# Design review: a minibinder against a Halobacteriales acetyltransferase

The target was a GCN5-related N-acetyltransferase from Halobacteriales. Its binding site spanned several strands and a neighboring helical region, joined by loops.

Target sequence: MTGRSSDSTVRRFQPGDGPDVRRVHRDALRVEGTDPEDVPGNQDLRWIEETYCRSGGTFLVAEDNGQIVACGGLLVGGETAELMRIAVDPAHQRSGYGTAILDGLEACAESQGCVRVVLTTARRQQAATAFYPARGYELVGTRRVNGYTLLEYEKPL

Starting minibinder, 67 residues: RRESFSRRVFDIRLQHLLRQIKLMIKKTKDPELKNILIKLYKFLKKNPEYAEPISEIFYDVLDKSKR

The two are predicted to dock like this:
């Protein structure tokens, strides 16, 4: 599908993007009070191609004026795909980049035969708690980890 | 319902980790690192509940292989 409807530049991650992706992810977490050191598994962001792009998933970035301003990854497991590492540069919030990334990741999940997409996000990530329900995700659970309340979202495809 | 969500996420992450380790066993030329990866793979298959800490070790091994 070629339906990136025009103006956003969403593309697949390339090896040189790593530092900018790690910056965008870190800045997005910190602006809403999540310490990046409290999020396990950050090492995948040093190995994005190997983690996301070799096994049916993908990792996407969005550019604005030559700079990476949003990112997100997808893991595929059978009928279920998991969204990972979705982040938008705080200076570019509410500009459609998060939606463009999510649309691309969902399209990948559909192309792989998935029938559902899932994700986990911290409750204190307030942008996320409005963003995902507006895109058809349903809150299906919560759990507490290391002082954080985590929200569990699911969307049928 | 919560159990079902958590099991799905765990299964996705476990399958991806197993797949990644297997690919790196094939690609790694250093015999000592390759042997470590083989041991991680075998241990993880028998002890999947340790997927998260094994993932950390796996990425540390990958970081060493850059050098």
């Amino acid at each position: 599908m070629t339906g990136r409807s025009s103006d956003s530049t969403v593309r697949r991650f390339q090896p040189g993007d790593g530092p900018d992706v790690r910056r965008v992810h870190r800045d997005a977490l910190r602006v809403e009070g999540t310490d990046p050191e409290d999020v396990p598994g950050n090492q995948d962001l040093r190995w994005i191609e190997e983690t996301y792009c070799r096994s049916g998933g993908t990792f996407l970035v969005a550019e604005d004026n030559g700079q990476i301003v949003a990112c997100g990854g997808l893991l595929v497991g059978g009928e279920t795909a998991e969204l990972m590492r979705i982040a938008v540069d705080p200076a570019h919030q509410r500009s459609g980049y998060g939606t463009a990334i999510l649309d691309g990741l969902e399209a990948c999940a559909e192309s792989q035969g998935c029938v559902r997409v899932v994700l986990t996000t911290a409750r204190r990530q307030q942008a996320a708690t409005a963003f995902y329900p507006a895109r058809g995700y349903e809150l299906v659970g919560t759990r507490r980890v290391n002082g954080y309340t985590l929200l569990e979202y699911e969307k049928p495809l | 319902r919560r159990e079902s969500f958590s099991r799905r996420v765990f299964d996705i992450r476990l399958q991806h980790l197993l797949r990644q380790i297997k690919l790196m066993i094939k690609k790694t030329k250093d015999p000592e690192l390759k042997n470590i990866l083989i041991k991680l793979y075998k241990f993880l298959k028998k002890n999947p509940e340790y997927a998260e800490p094994i993932s950390e070790i796996f990425y540390d091994v990958l970081d060493k292989s850059k050098r």

Binder helix 1 ran from target strand residues V118 and E82 to target E50 and R54, while binder helix 3 lay against target Q43 and W47. All structures and effects on binding were computational predictions, and none was measured. Each candidate was made by mutating the best design so far.

## 1. L23I

Binder L23, in helix 1, only grazed target R54. For the L23I variant, the predicted strength of binding persisted. Isoleucine made no lasting target contact, so the swap probably had little to disturb. It was not kept.

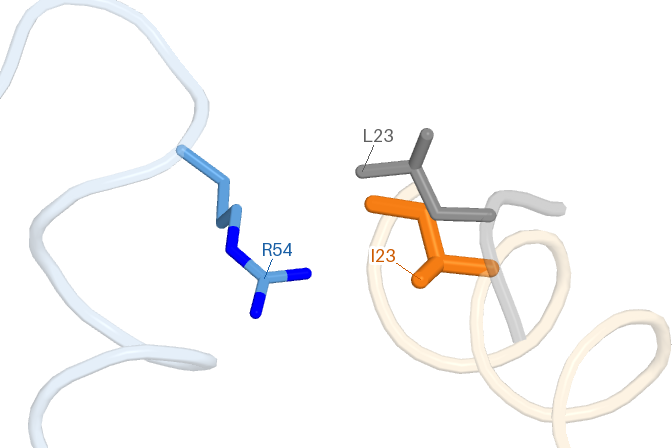
L23I beside target R54, with the old side chain gray, the new one orange and the target blue. Here and below, any dashes link polar atoms that lie close in one sampled model; the text follows the consensus of the predictions, so the two can differ.

## 2. L62P

Binder L62, in helix 3, rested against target W47. Introduced into this binder, L62P was a predicted setback for binding and was dropped. The binder adopted a different pose, with P62 against target D38, V39 and P40. Proline lacks a backbone hydrogen-bond donor and may have distorted the end of the helix.

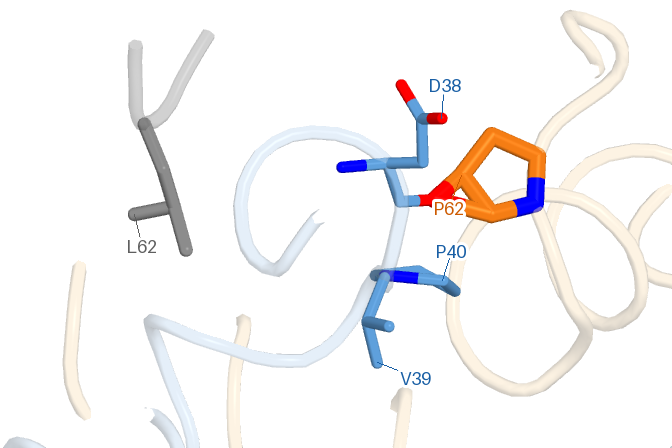
L62P near target D38, V39 and P40, with the old binder overlaid on the new pose.

## 3. R8Q+I12S+L62F

Binder R8 lay against the similarly charged target R116, I12 covered target L75, G77 and T80, and L62 met target W47. In the predictions, this combination appeared to compromise binding severely. The variant could not be placed reliably and was discarded. A small polar serine may have left the strand surface uncovered, but no single mutation could be blamed.

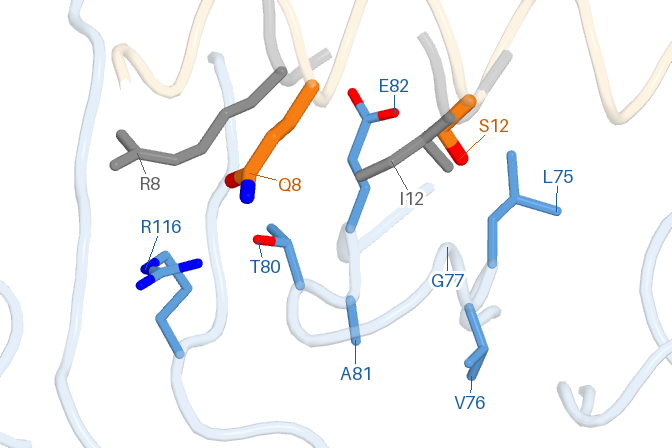
I12S and R8Q near target L75, T80 and R116, with the variant overlaid on the earlier pose.

## 4. Y59R+L62K+K66Q

Binder Y59 and L62 in helix 3, and K66 just beyond it, all touched target W47. Y59 also contacted target Q43 and D44 and hydrogen-bonded to target T51. Modelling these mutations suggested far poorer binding to the target. No trustworthy pose emerged, and the set was rejected. Replacing two largely hydrophobic side chains with charged ones plausibly broke up the packing around the tryptophan.

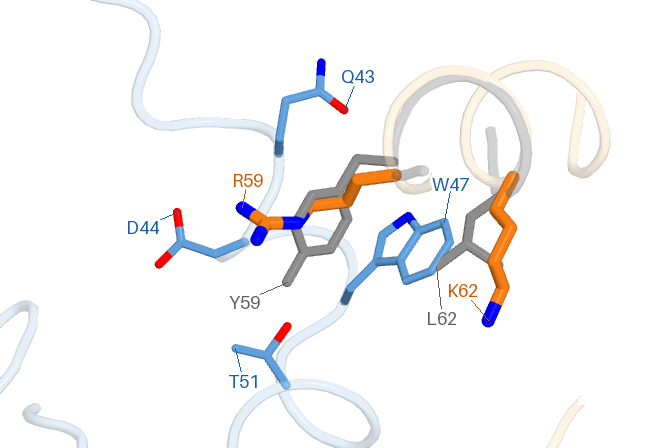
Y59R and L62K with target Q43, D44, W47 and T51.

## 5. R8L+I12A+D63E

Binder R8 contacted target R116, I12 lay over target L75, G77 and T80, and D63 in helix 3 hydrogen-bonded to target W47. Predicted binding after these mutations was reduced, so they were dropped.

L8 still touched target R116, and E63 met target W47 and formed a salt bridge with target R46. A12, however, reached only target T80. Nearby contacts also shifted, with binder V9 moving from target E82 to V118 and binder R13 leaving target M84. Lost bulk at position 12 was a plausible cause, though it was not tested alone.

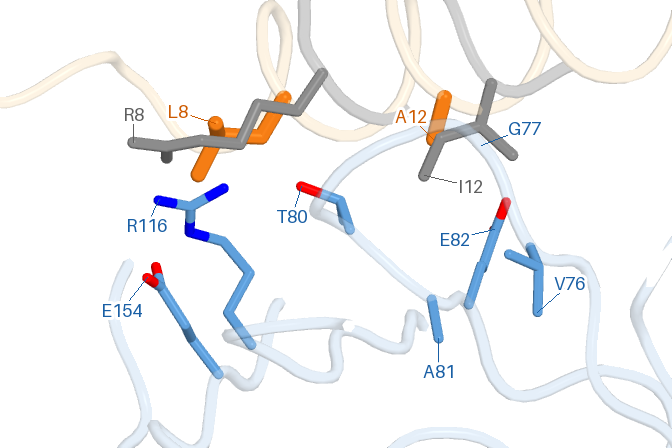
I12A and R8L near target G77, T80, E82 and R116.

## 6. R1H+F5R+K27Q

The binder's terminal R1 had no stable partner. In helix 1, F5 sat on target V118, V140 and E152, and K27 lay near the positive target R54. For this variant, the computed strength of binding shrank sharply, and the starting design stayed in place. With no dependable pose, the cause was uncertain, although putting a charge against two valines made F5R the leading suspect.

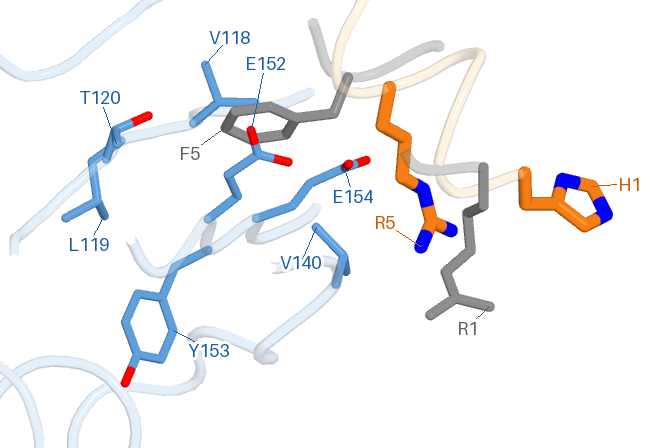
F5R and R1H, with target residues including V118, V140 and E152.

## 7. M24F

Binder M24, in helix 1, had no consistent contact with the target. Introduced into this binder, M24F was a predicted improvement for binding and was carried forward. The ring reached target W47 and E50, probably because its broad, rigid face covered them better than flexible methionine could. Binder H16 and R19 also gained hydrogen bonds to the backbone of target S55.

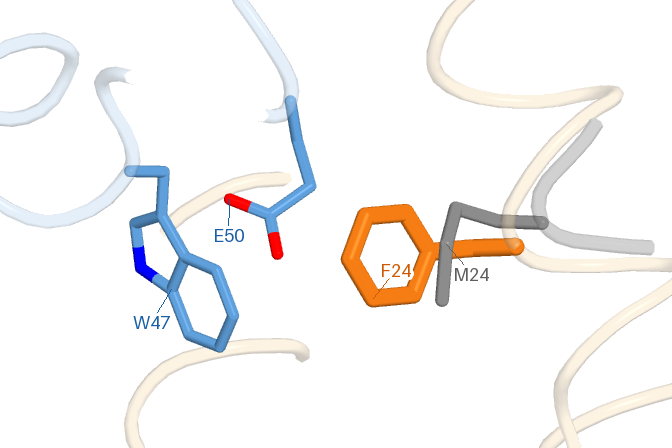
M24F with target W47 and E50.

## 8. Q20T

Binder Q20, in helix 1, touched target E50 and T51 and hydrogen-bonded to the latter. In the calculations, Q20T appeared to boost binding, and it joined M24F in the best design so far. Threonine hydrogen-bonded to target S55 instead. Its shorter side chain may have fitted more easily where the helix passed close to the target.

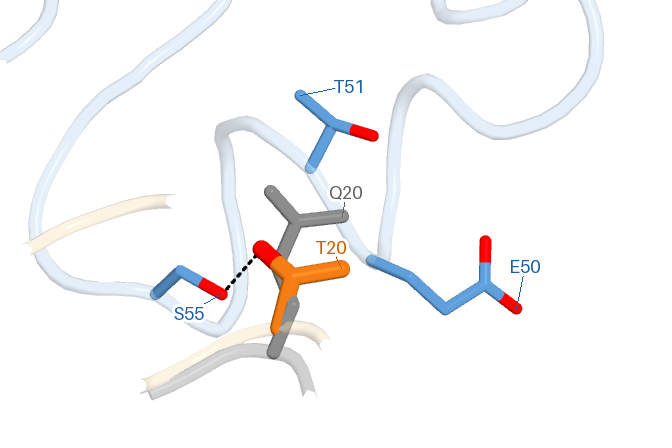
Q20T with target E50, T51 and S55.

## 9. L23I

Binder L23 now leaned on target E50 and R54. Modelling L23I in this setting suggested essentially unchanged binding, and it was not retained. I23 touched target R54 and S55, while a hydrogen bond to that serine passed from binder T20 to H16. The exchanges apparently balanced.

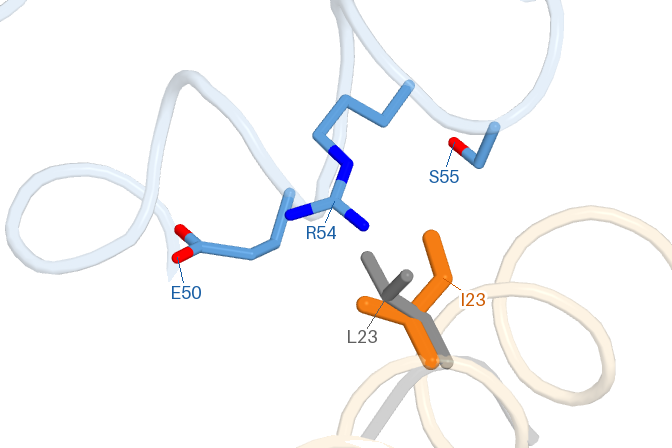
L23I with target E50, R54 and S55.

## 10. V9I

Binder V9, in helix 1, sat against target E82. Predicted binding after V9I was about the same, so valine stayed. Isoleucine kept that contact and also reached target V118, but one extra carbon seemed to add too little surface to matter.

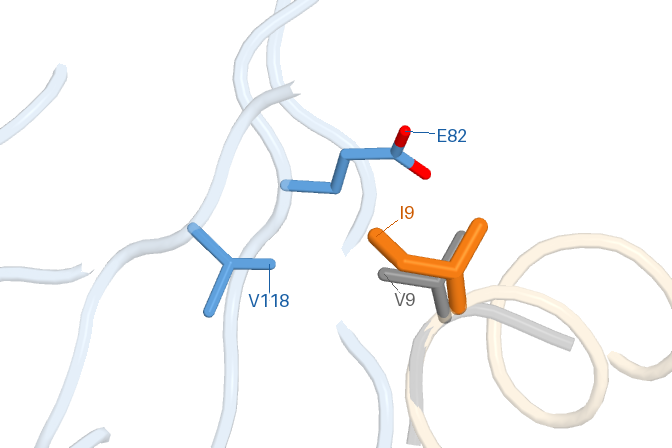
V9I with target E82 and V118.

## 11. Y59L

Binder Y59 nestled among target Q43, D44 and W47 and hydrogen-bonded to target T51. For the Y59L variant, the expected strength of binding shrank, and tyrosine was kept. Leucine touched only target Q43. Hydrophobicity alone seemed insufficient at a position where tyrosine supplied both a long aromatic surface and a hydroxyl.

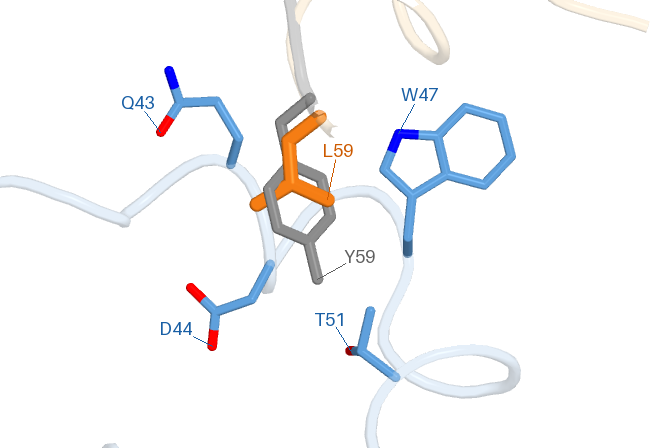
Y59L with target Q43, D44, W47 and T51.

## 12. D60N

Binder D60, in helix 3, hydrogen-bonded to target Q43. Introduced here, D60N was a neutral change for predicted binding and was not adopted. Asparagine bonded to the same partner, suggesting that the contact did not require a negative charge.

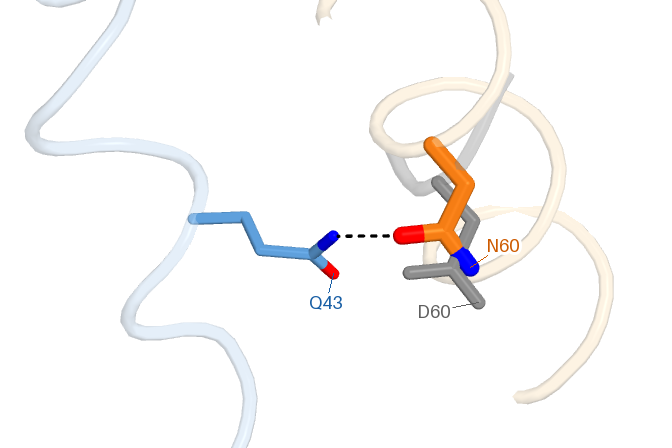
D60N with target Q43.

## 13. F5M+Y59S+K66V

Binder F5 covered target V118, V140 and E152, Y59 engaged target Q43, D44, W47 and T51, and K66 touched target W47. As computed, the combination appeared to compromise binding greatly and was discarded.

M5 kept its predecessor's contacts and added target L119 and Y153, and V66 still met target W47. S59, however, scarcely reached target Q43, and binder D60 and D63 lost their hydrogen bonds to target Q43 and W47, respectively. Together with Y59L, this implicated the missing tyrosine, although the other mutations may have contributed.

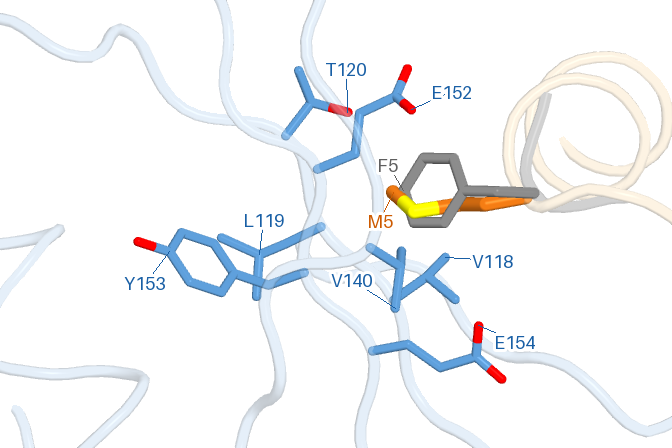
F5M near target V118, L119, V140, E152 and Y153.

## 14. H16F

Binder H16, midway along helix 1, hydrogen-bonded to the backbone of target S55 and V76 and lay against target S55, G56 and L75. Modelling H16F suggested roughly unchanged binding, so histidine remained. Phenylalanine lost the hydrogen bonds but spread over target S55, G56, G57, L75 and V76. Broader packing may have compensated, even though binder R8 also lost its salt bridge to target E154.

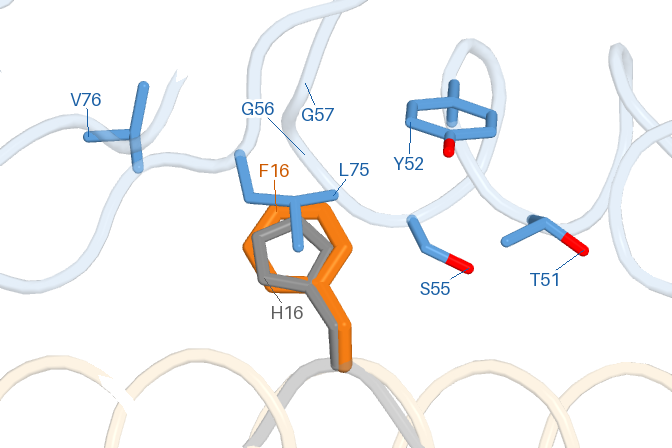
H16F near target S55, G56, G57, L75 and V76.

## 15. Q15K+L23I+K27E

In binder helix 1, Q15 had no regular partner and L23 touched target E50 and R54. K27 formed a salt bridge with target E50 but sat near the positive target R54. Predicted binding after these mutations was improved, and all three were carried forward.

E27 formed a salt bridge with target R54, and I23 rested against the same arginine. K15 only brushed target V76, G77 and G78, and a hydrogen bond to target S55 again passed from binder T20 to H16. Since L23I alone had been neutral, turning repulsion into attraction at position 27 was the likeliest explanation, but K27E was never isolated.

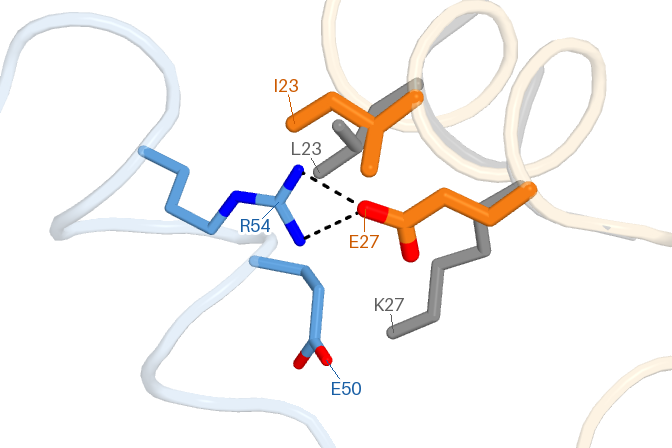
L23I and K27E with target E50 and R54.

## 16. I12Y

Binder I12 fitted against target strand residues L75, T80 and E82. For the I12Y variant, the predicted strength of binding fell steeply, and the mutation was rejected. Tyrosine touched target G77, T80 and E82 and hydrogen-bonded to the glutamate, but no longer met target L75. Binder R8 lost its packing against target T80 and R116, as did binder V9 against target E82. The ring was probably too large for the helix to stay closely seated.

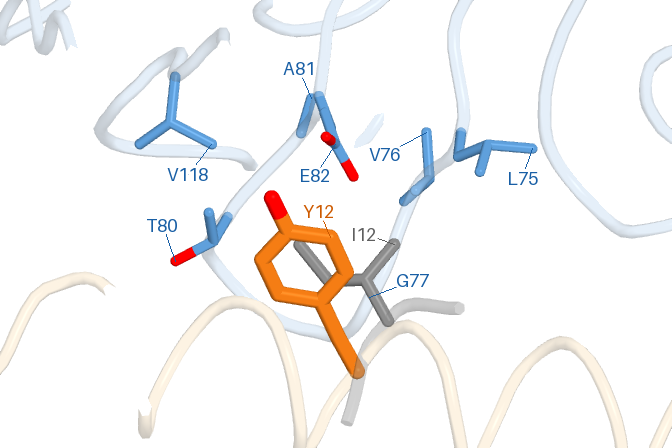
I12Y near target L75, G77, T80 and E82.

## 17. R8K

Binder R8, early in helix 1, lay against target T80 and R116 and formed a salt bridge with target E154. In the predictions, R8K appeared to be neutral, and it was not kept. Lysine preserved the packing and the positive charge beside target R116 but lost the bridge. Either that bridge mattered little, or a new one between binder R67 and target E50 offset it.

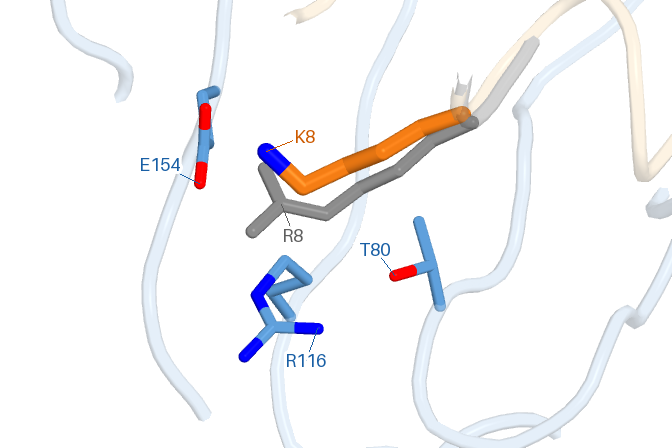
R8K with target T80, R116 and E154.

## What the predictions favored

The best design overall carried Q15K+Q20T+L23I+M24F+K27E. It was predicted to bind far better than the starting design, with a confidently modelled interface.

Final sequence: RRESFSRRVFDIRLKHLLRTIKIFIKETKDPELKNILIKLYKFLKKNPEYAEPISEIFYDVLDKSKR

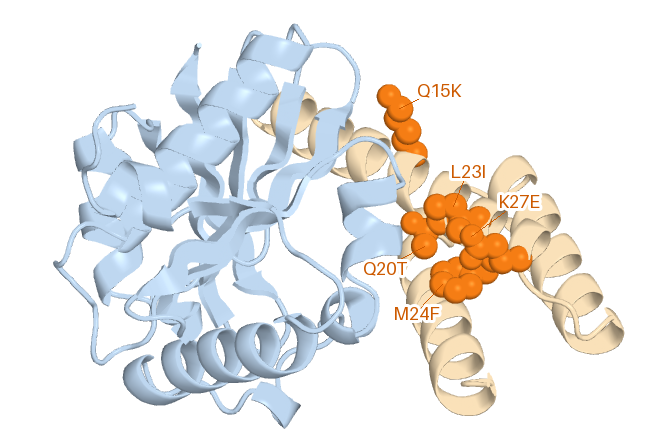
The final complex, with the target pale blue, the binder pale orange and side chains that differ from the start as orange spheres.

Along the target's strands, the predictions favored a medium-sized hydrophobic residue at binder position 12, where isoleucine met target L75, T80 and E82. Tyrosine there fared much worse, and combinations containing alanine or serine also lost ground. Binder F5 covered target V118 and V140, though its value was never isolated. Binder R13, which paired with target E82, was never mutated.

Around target W47, the predictions favored aromatic side chains: phenylalanine at binder position 24, and tyrosine at 59 with its hydrogen bond to target T51. Binder L62 completed that patch. Near target E50 and R54, they favored a compact threonine at binder position 20 and, less certainly, an acidic residue at 27.

Binder positions 8, 9, 23 and 60 tolerated conservative swaps, and 16 accepted another ring, all without predicted gain. The changes to avoid were markedly resizing position 12, removing the tyrosine at 59, putting proline at 62 and, on evidence from combinations only, placing positive charges at 5 or 62.